Interviewer: What surface does the binder cover on this PAS fold-4 domain-containing protein from a Chloroflexota bacterium? The target sequence is: MITPVDKELEAWVHAHVVKKQNIAYALVDEQLRILASNEALPQWAVGSSNNIIEQSLLELFPELIGVEDILRQLARDPDLPFVLPQIQRSLPDGATRYFNLEIEPLPQFGHVLLVIITDVTTQTHLEQQLQQQQHELSLQDGTKLSGPPMRPDI

The starting design, a 64-residue minibinder, is: QERSRAYRRLVELQKEQVNSDDFIIVNGERFKLVRAFDVKGYRVERYLNRDYDQLRFIVKPLPQ

Designer: It covers an exposed strand edge and the neighboring helices and loops. The binder's last strand pairs with the target's Gln88 and Ser90, while its first helix lies against the target's Val67, Ile70 and Phe82. All structures and binding outcomes here are computed, not measured.

Interviewer: Is binding predicted to improve with serine 4 to methionine, in the binder's opening loop?

Designer: No, it is predicted to worsen. Ser4 rests against the target's Leu80. Methionine might seem a natural partner for leucine, but this candidate has no reliable pose to examine.

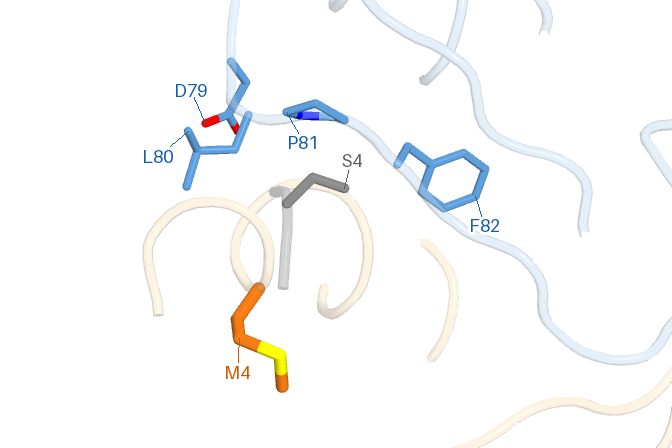
Serine 4 to methionine near the target's Leu80 and Phe82, with the old side chain gray, the new one orange and target residues blue. Only one of the repeated predictions is pictured each time, with dashes for its possible hydrogen bonds; the description keeps to bonds found in a majority of the models.

Interviewer: How does predicted affinity change with glutamate 2 to arginine, in the same loop?

Designer: It holds steady. Glu2 lies against the target's Leu80, whereas arginine only grazes it, so neither that contact nor the charge seems to matter much.

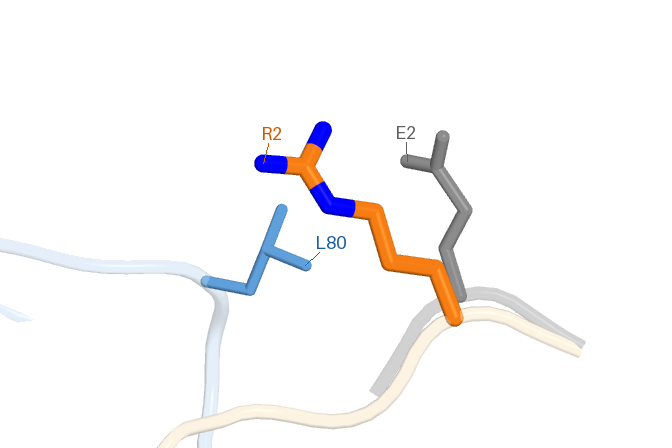
Glutamate 2 to arginine beside the target's Leu80.

Interviewer: Would serine 4 to phenylalanine strengthen the modelled grip?

Designer: No, it weakens the modelled grip. With a bulky ring replacing the small side chain beside the target's Leu80, the pose is again uncertain. Space may be tight there.

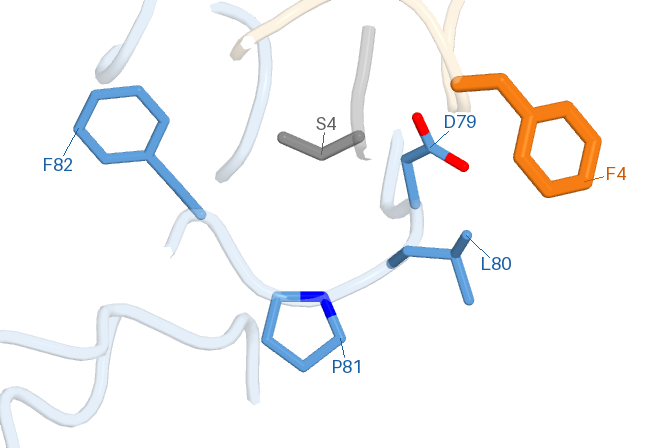
Serine 4 to phenylalanine, overlaid on the earlier pose, near the target's Leu80 and Phe82.

Interviewer: Do serine 4 to aspartate and arginine 43 to lysine together give better predicted affinity than the best design so far?

Designer: No, far poorer predicted affinity, with no dependable pose. Arg43, in the binder's third strand, has no lasting target contact, so losing Ser4 is the likelier cause, though the pair cannot be separated.

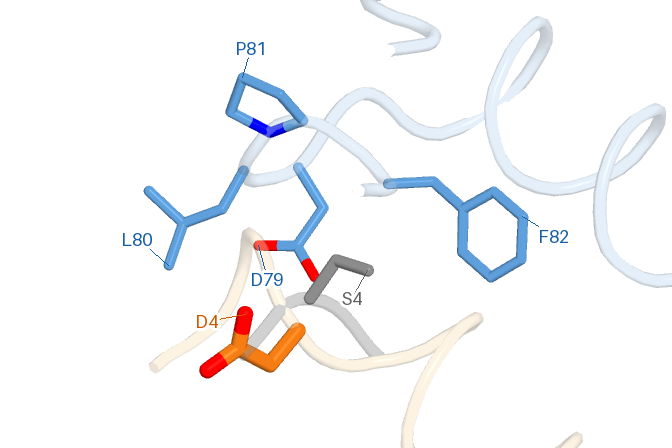
Serine 4 to aspartate, overlaid on the earlier pose, near the target's Asp79 and Leu80.

Interviewer: Is the binder expected to bind better with arginine 56 to glutamate, in its last strand?

Designer: No, worse, by prediction. Arg56 hydrogen-bonds to the target's Gln86, which the shorter glutamate hardly reaches. The binder's Tyr7, Leu10 and Val39 also each lose a nonpolar contact, although its Ala6 gains one.

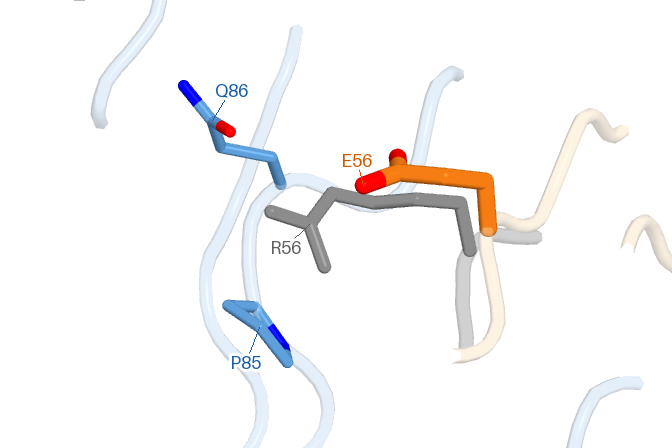
Arginine 56 to glutamate beside the target's Pro85 and Gln86.

Interviewer: What happens to predicted affinity with tyrosine 47 to glutamate, in the third strand?

Designer: It falls. Tyr47 only brushes the target's Arg151, and glutamate forms no salt bridge there. The binder's Arg56 switches from the target's Gln86 to Gln88, and its Tyr7 leaves the target's Val83, so the cost may be indirect.

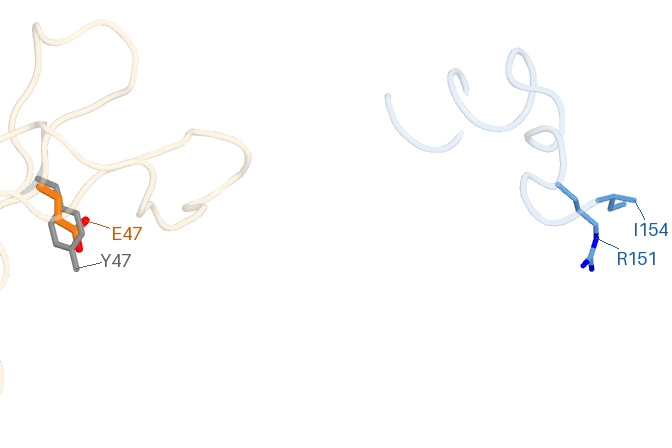
Tyrosine 47 to glutamate near the target's Arg151 and Ile154.

Interviewer: Would arginine 3 to glutamate with asparagine 27 to glutamine, both in loops, tighten the predicted grip?

Designer: Yes, they strengthen predicted binding, and both carry forward into the new best design so far. Position 3 skims the target's Leu80 either way. Asn27 scarcely meets the target's Glu127 and Gln131, but glutamine, one carbon longer, hydrogen-bonds to Glu127. That may help, though neither substitution appears alone.

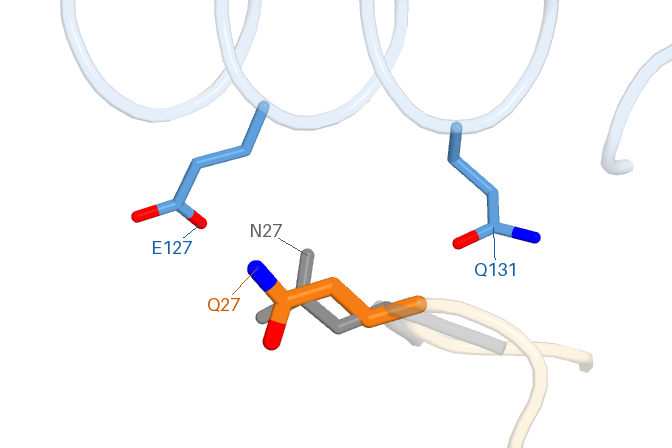
Asparagine 27 to glutamine beside the target's Glu127 and Gln131.

Interviewer: Does serine 4 to asparagine beat that design's predicted affinity?

Designer: No, predicted affinity is far poorer. Yet asparagine hydrogen-bonds to the target's backbone at Leu80 and Pro81 and extends the packing to Pro81 and Phe82. These contacts don't explain the drop. Every replacement for Ser4 is larger than serine, which suggests that size matters.

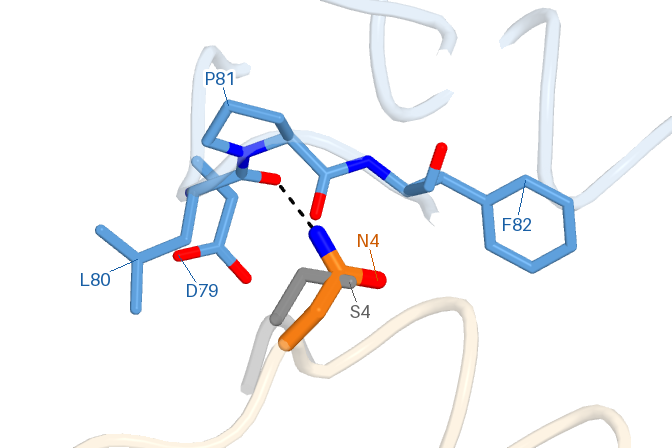
Serine 4 to asparagine beside the target's Leu80, Pro81 and Phe82.

Interviewer: Is binding predicted to improve with arginine 9 to glutamine, in the first helix, plus glutamine 54 to glutamate, in the last strand?

Designer: No, the prediction is about the same. Gln9 keeps arginine's packing against the target's Ile70 and adds a hydrogen bond to Gln73, while the binder's Arg5 loses its salt bridge to the target's Asp79. Position 54 has no settled contact either way.

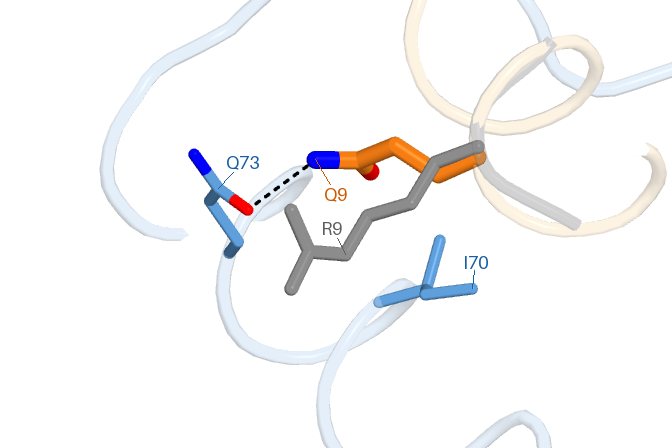
Arginine 9 to glutamine beside the target's Ile70 and Gln73.

Interviewer: How does predicted affinity respond to leucine 10 to arginine, in the first helix?

Designer: It falls sharply. Leu10 nestles against the target's Val67 and Phe82, and with arginine no trustworthy pose emerges. Burying a charge in that greasy patch is probably costly.

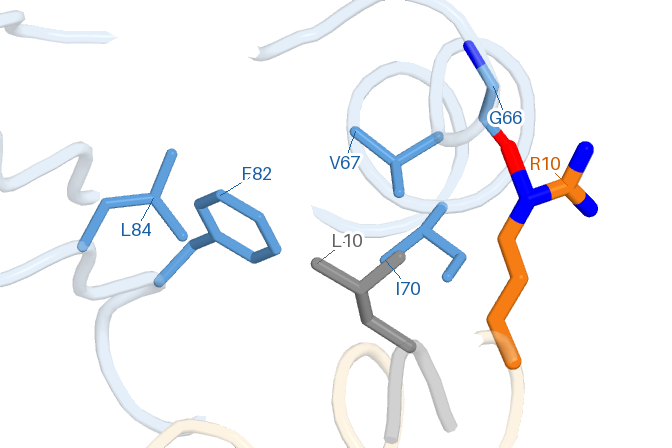
Leucine 10 to arginine near the target's Val67, Ile70 and Phe82.

Interviewer: Would arginine 46 to asparagine, in the third strand, strengthen the computed grip?

Designer: No, it weakens the computed grip. Arg46 donates hydrogen bonds to the target's backbone at Glu63 and Ile65, which asparagine seems too short to reach. The binder's Arg35 picks up a bond to the target's Ile65, apparently without making up the loss.

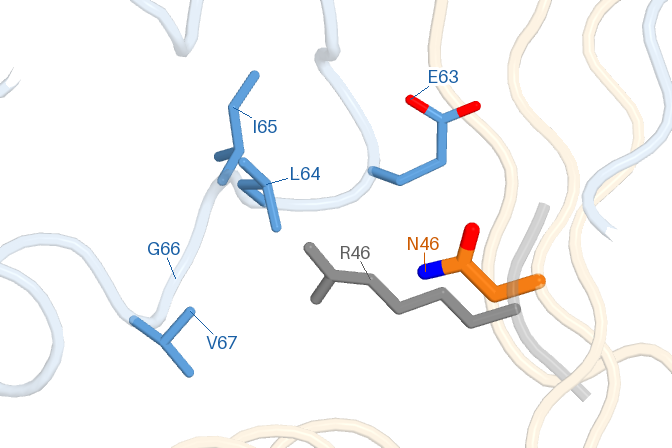
Arginine 46 to asparagine near the target's Glu63 and Ile65.

Interviewer: Do glutamate 2 to aspartate and valine 59 to arginine, the latter in the last strand, improve on the predicted affinity of the best design so far?

Designer: No, predicted affinity is poorer. Asp2 sits more closely against the target's Leu80. Arg59 keeps the strand pairing and gains a salt bridge to the target's Glu63, but gives up valine's packing on the target's Pro62, Glu63 and Arg89 and brings positive charge near Arg89. Lost packing and repulsion are plausible causes, though the two substitutions aren't separated.

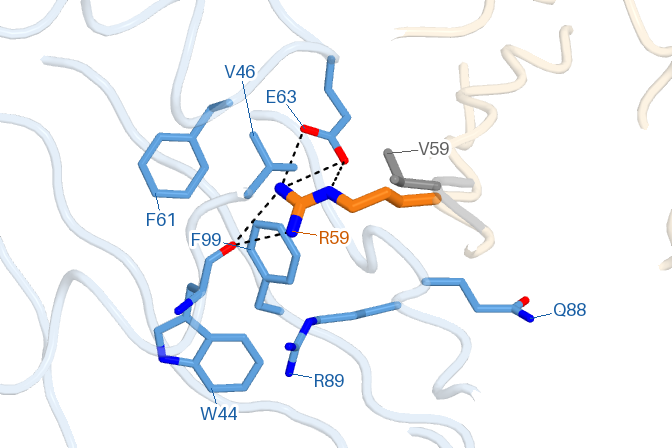
Valine 59 to arginine among the target's Trp44, Val46, Glu63 and Arg89.

Interviewer: Is the binder expected to bind better with phenylalanine 57 to glycine, also in that strand?

Designer: No, far worse, by prediction. Phe57 fits against the target's Glu63, Leu84 and Ile87 while its backbone pairs with the target's Gln88. Glycine removes the ring that presumably anchors this strand, and the pose becomes unreliable.

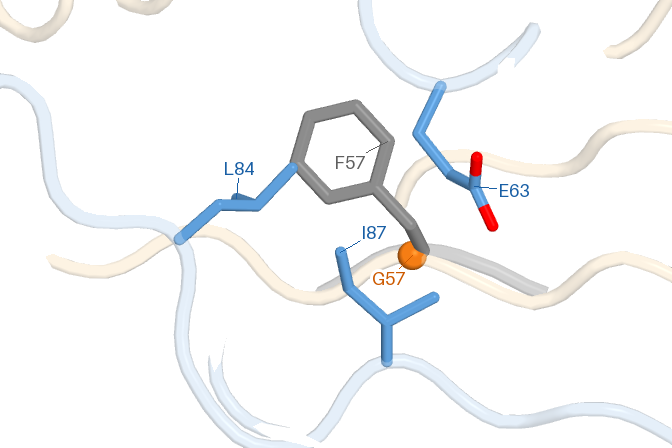
Phenylalanine 57 to glycine near the target's Glu63, Leu84 and Ile87.

Interviewer: What does isoleucine 24 to valine, in the first strand, do to predicted affinity?

Designer: It holds steady. Ile24 has no consistent target contact. Valine meets the target's Ile154, but that is the chain's last residue and may be too mobile to offer much.

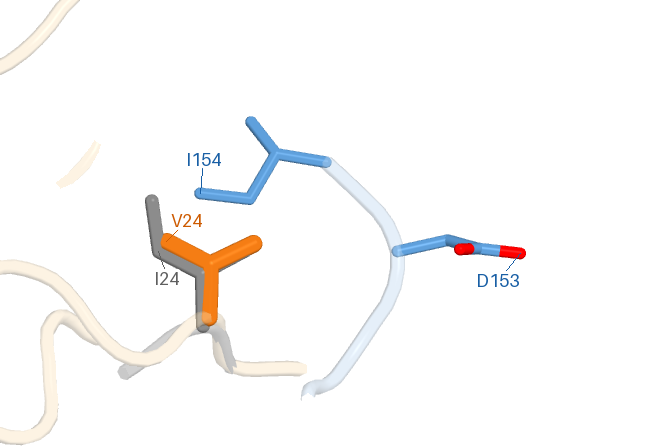
Isoleucine 24 to valine near the target's Asp153 and Ile154.

Interviewer: Would tyrosine 52 to arginine, in the loop before the last strand, strengthen the modelled grip?

Designer: Yes, it strengthens modelled binding greatly, and this candidate becomes the best design so far. Neither side chain makes steady contact with the target, so contacts don't explain the gain. An effect on the loop's shape, or long-range attraction to the acidic target, is only a guess.

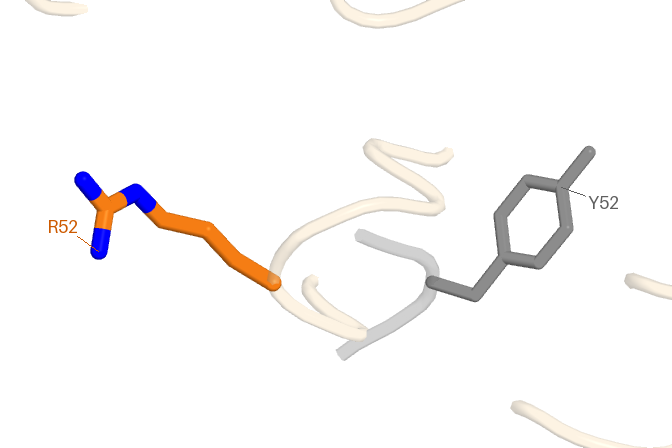
Tyrosine 52 to arginine, with the old binder overlaid on the new pose and no target residue close enough to draw.

Interviewer: Does arginine 5 to lysine, in the first helix, give better predicted affinity than that design?

Designer: No, about equal predicted affinity. Lysine loses the salt bridges to the target's Asp77 and Asp79 but keeps the packing and backbone hydrogen bond with Asp79. The bridges seem dispensable, perhaps because water competes for them.

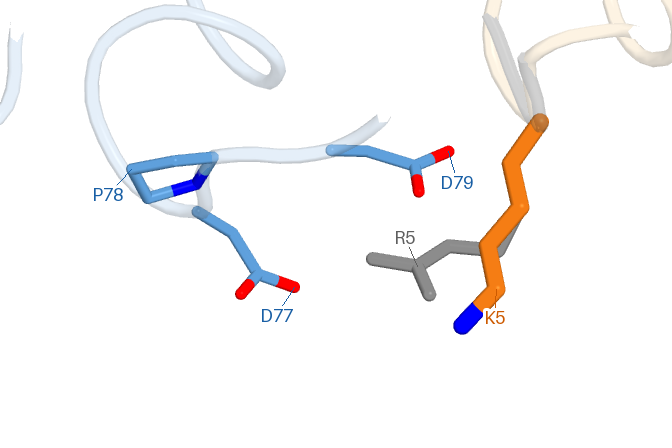
Arginine 5 to lysine beside the target's Asp77 and Asp79.

Interviewer: Is binding predicted to improve with phenylalanine 57 to arginine?

Designer: No, it is predicted to be far worse. Arginine keeps the strand pairing, touches the target's Glu63 and Leu84, and adds a hydrogen bond to Glu63's backbone, but loses the target's Ile87. As with glycine, the likely problem is the missing nonpolar ring.

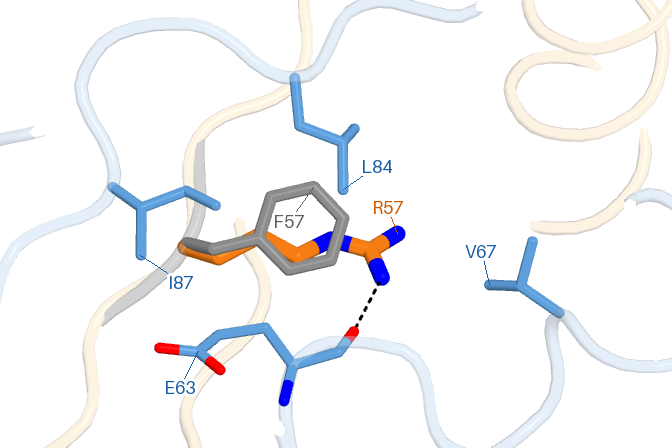
Phenylalanine 57 to arginine among the target's Glu63, Leu84 and Ile87.

Interviewer: How does predicted affinity change when arginine 5 to lysine joins arginine 9 to glutamine?

Designer: It holds steady. Lys5 retains only its backbone bond to the target's Asp79. Gln9 still leans on the target's Ile70, though the binder's Leu10 slips off that residue. Neither arginine appears essential.

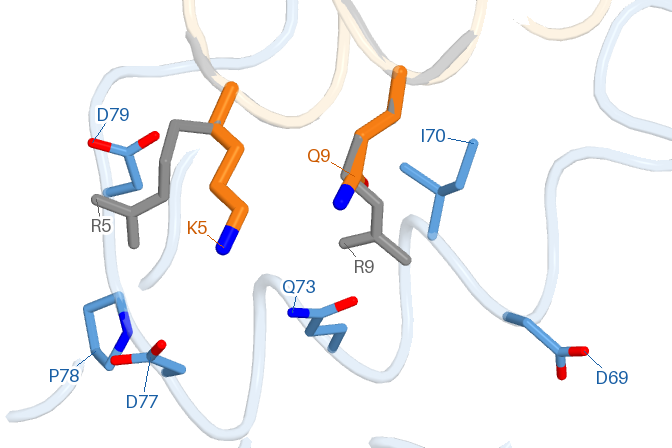
Arginine 5 to lysine and arginine 9 to glutamine near the target's Ile70, Asp77 and Asp79.

Interviewer: Would glutamine 1 to methionine with arginine 5 to lysine tighten the predicted grip?

Designer: No, predicted binding stays roughly where it was. Neither residue at the binder's tip holds onto the target, and Lys5 again stays against the target's Asp79 without salt bridges.

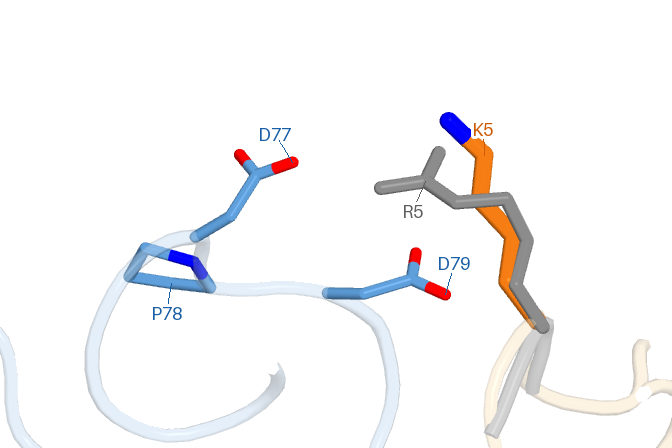
Arginine 5 to lysine near the target's Asp77, Pro78 and Asp79.

Interviewer: Which design comes out best overall?

Designer: The one combining arginine 3 to glutamate, asparagine 27 to glutamine and tyrosine 52 to arginine. It is predicted to bind far better than the start, with a confidently modelled interface. Its sequence is: QEESRAYRRLVELQKEQVNSDDFIIVQGERFKLVRAFDVKGYRVERYLNRDRDQLRFIVKPLPQ

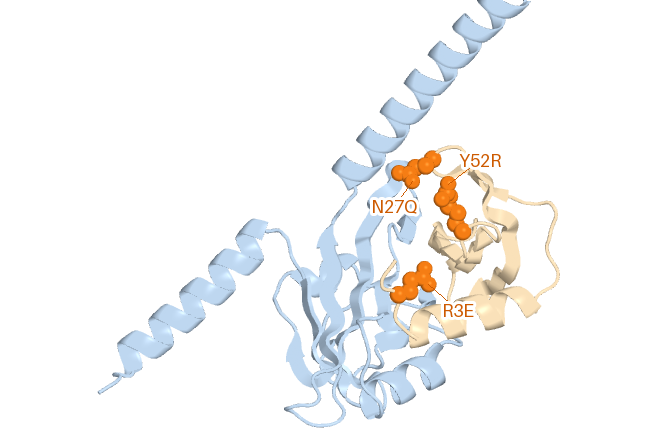
The final complex, with the target pale blue, the binder pale orange and side chains that differ from the start as orange spheres.

Interviewer: What does this target want from a binder?

Designer: The predictions favor nonpolar anchors: the binder's Phe57 against the target's Leu84 and Ile87, its Leu10 against the target's Val67 and Phe82, and probably its Val59 on the paired strand. Around those, they favor a small serine at binder position 4, long hydrogen-bond donors in Arg46 and Arg56, and keeping Tyr47. They also favor the binder's Arg52, for unclear reasons, and Glu3 with Gln27 as a pair. Binder positions 1, 2, 5, 9, 24 and 54 tolerate the substitutions tried. The things to avoid are enlarging position 4, shortening positions 46 or 56, and stripping or charging the anchors, even when a new polar contact appears in exchange.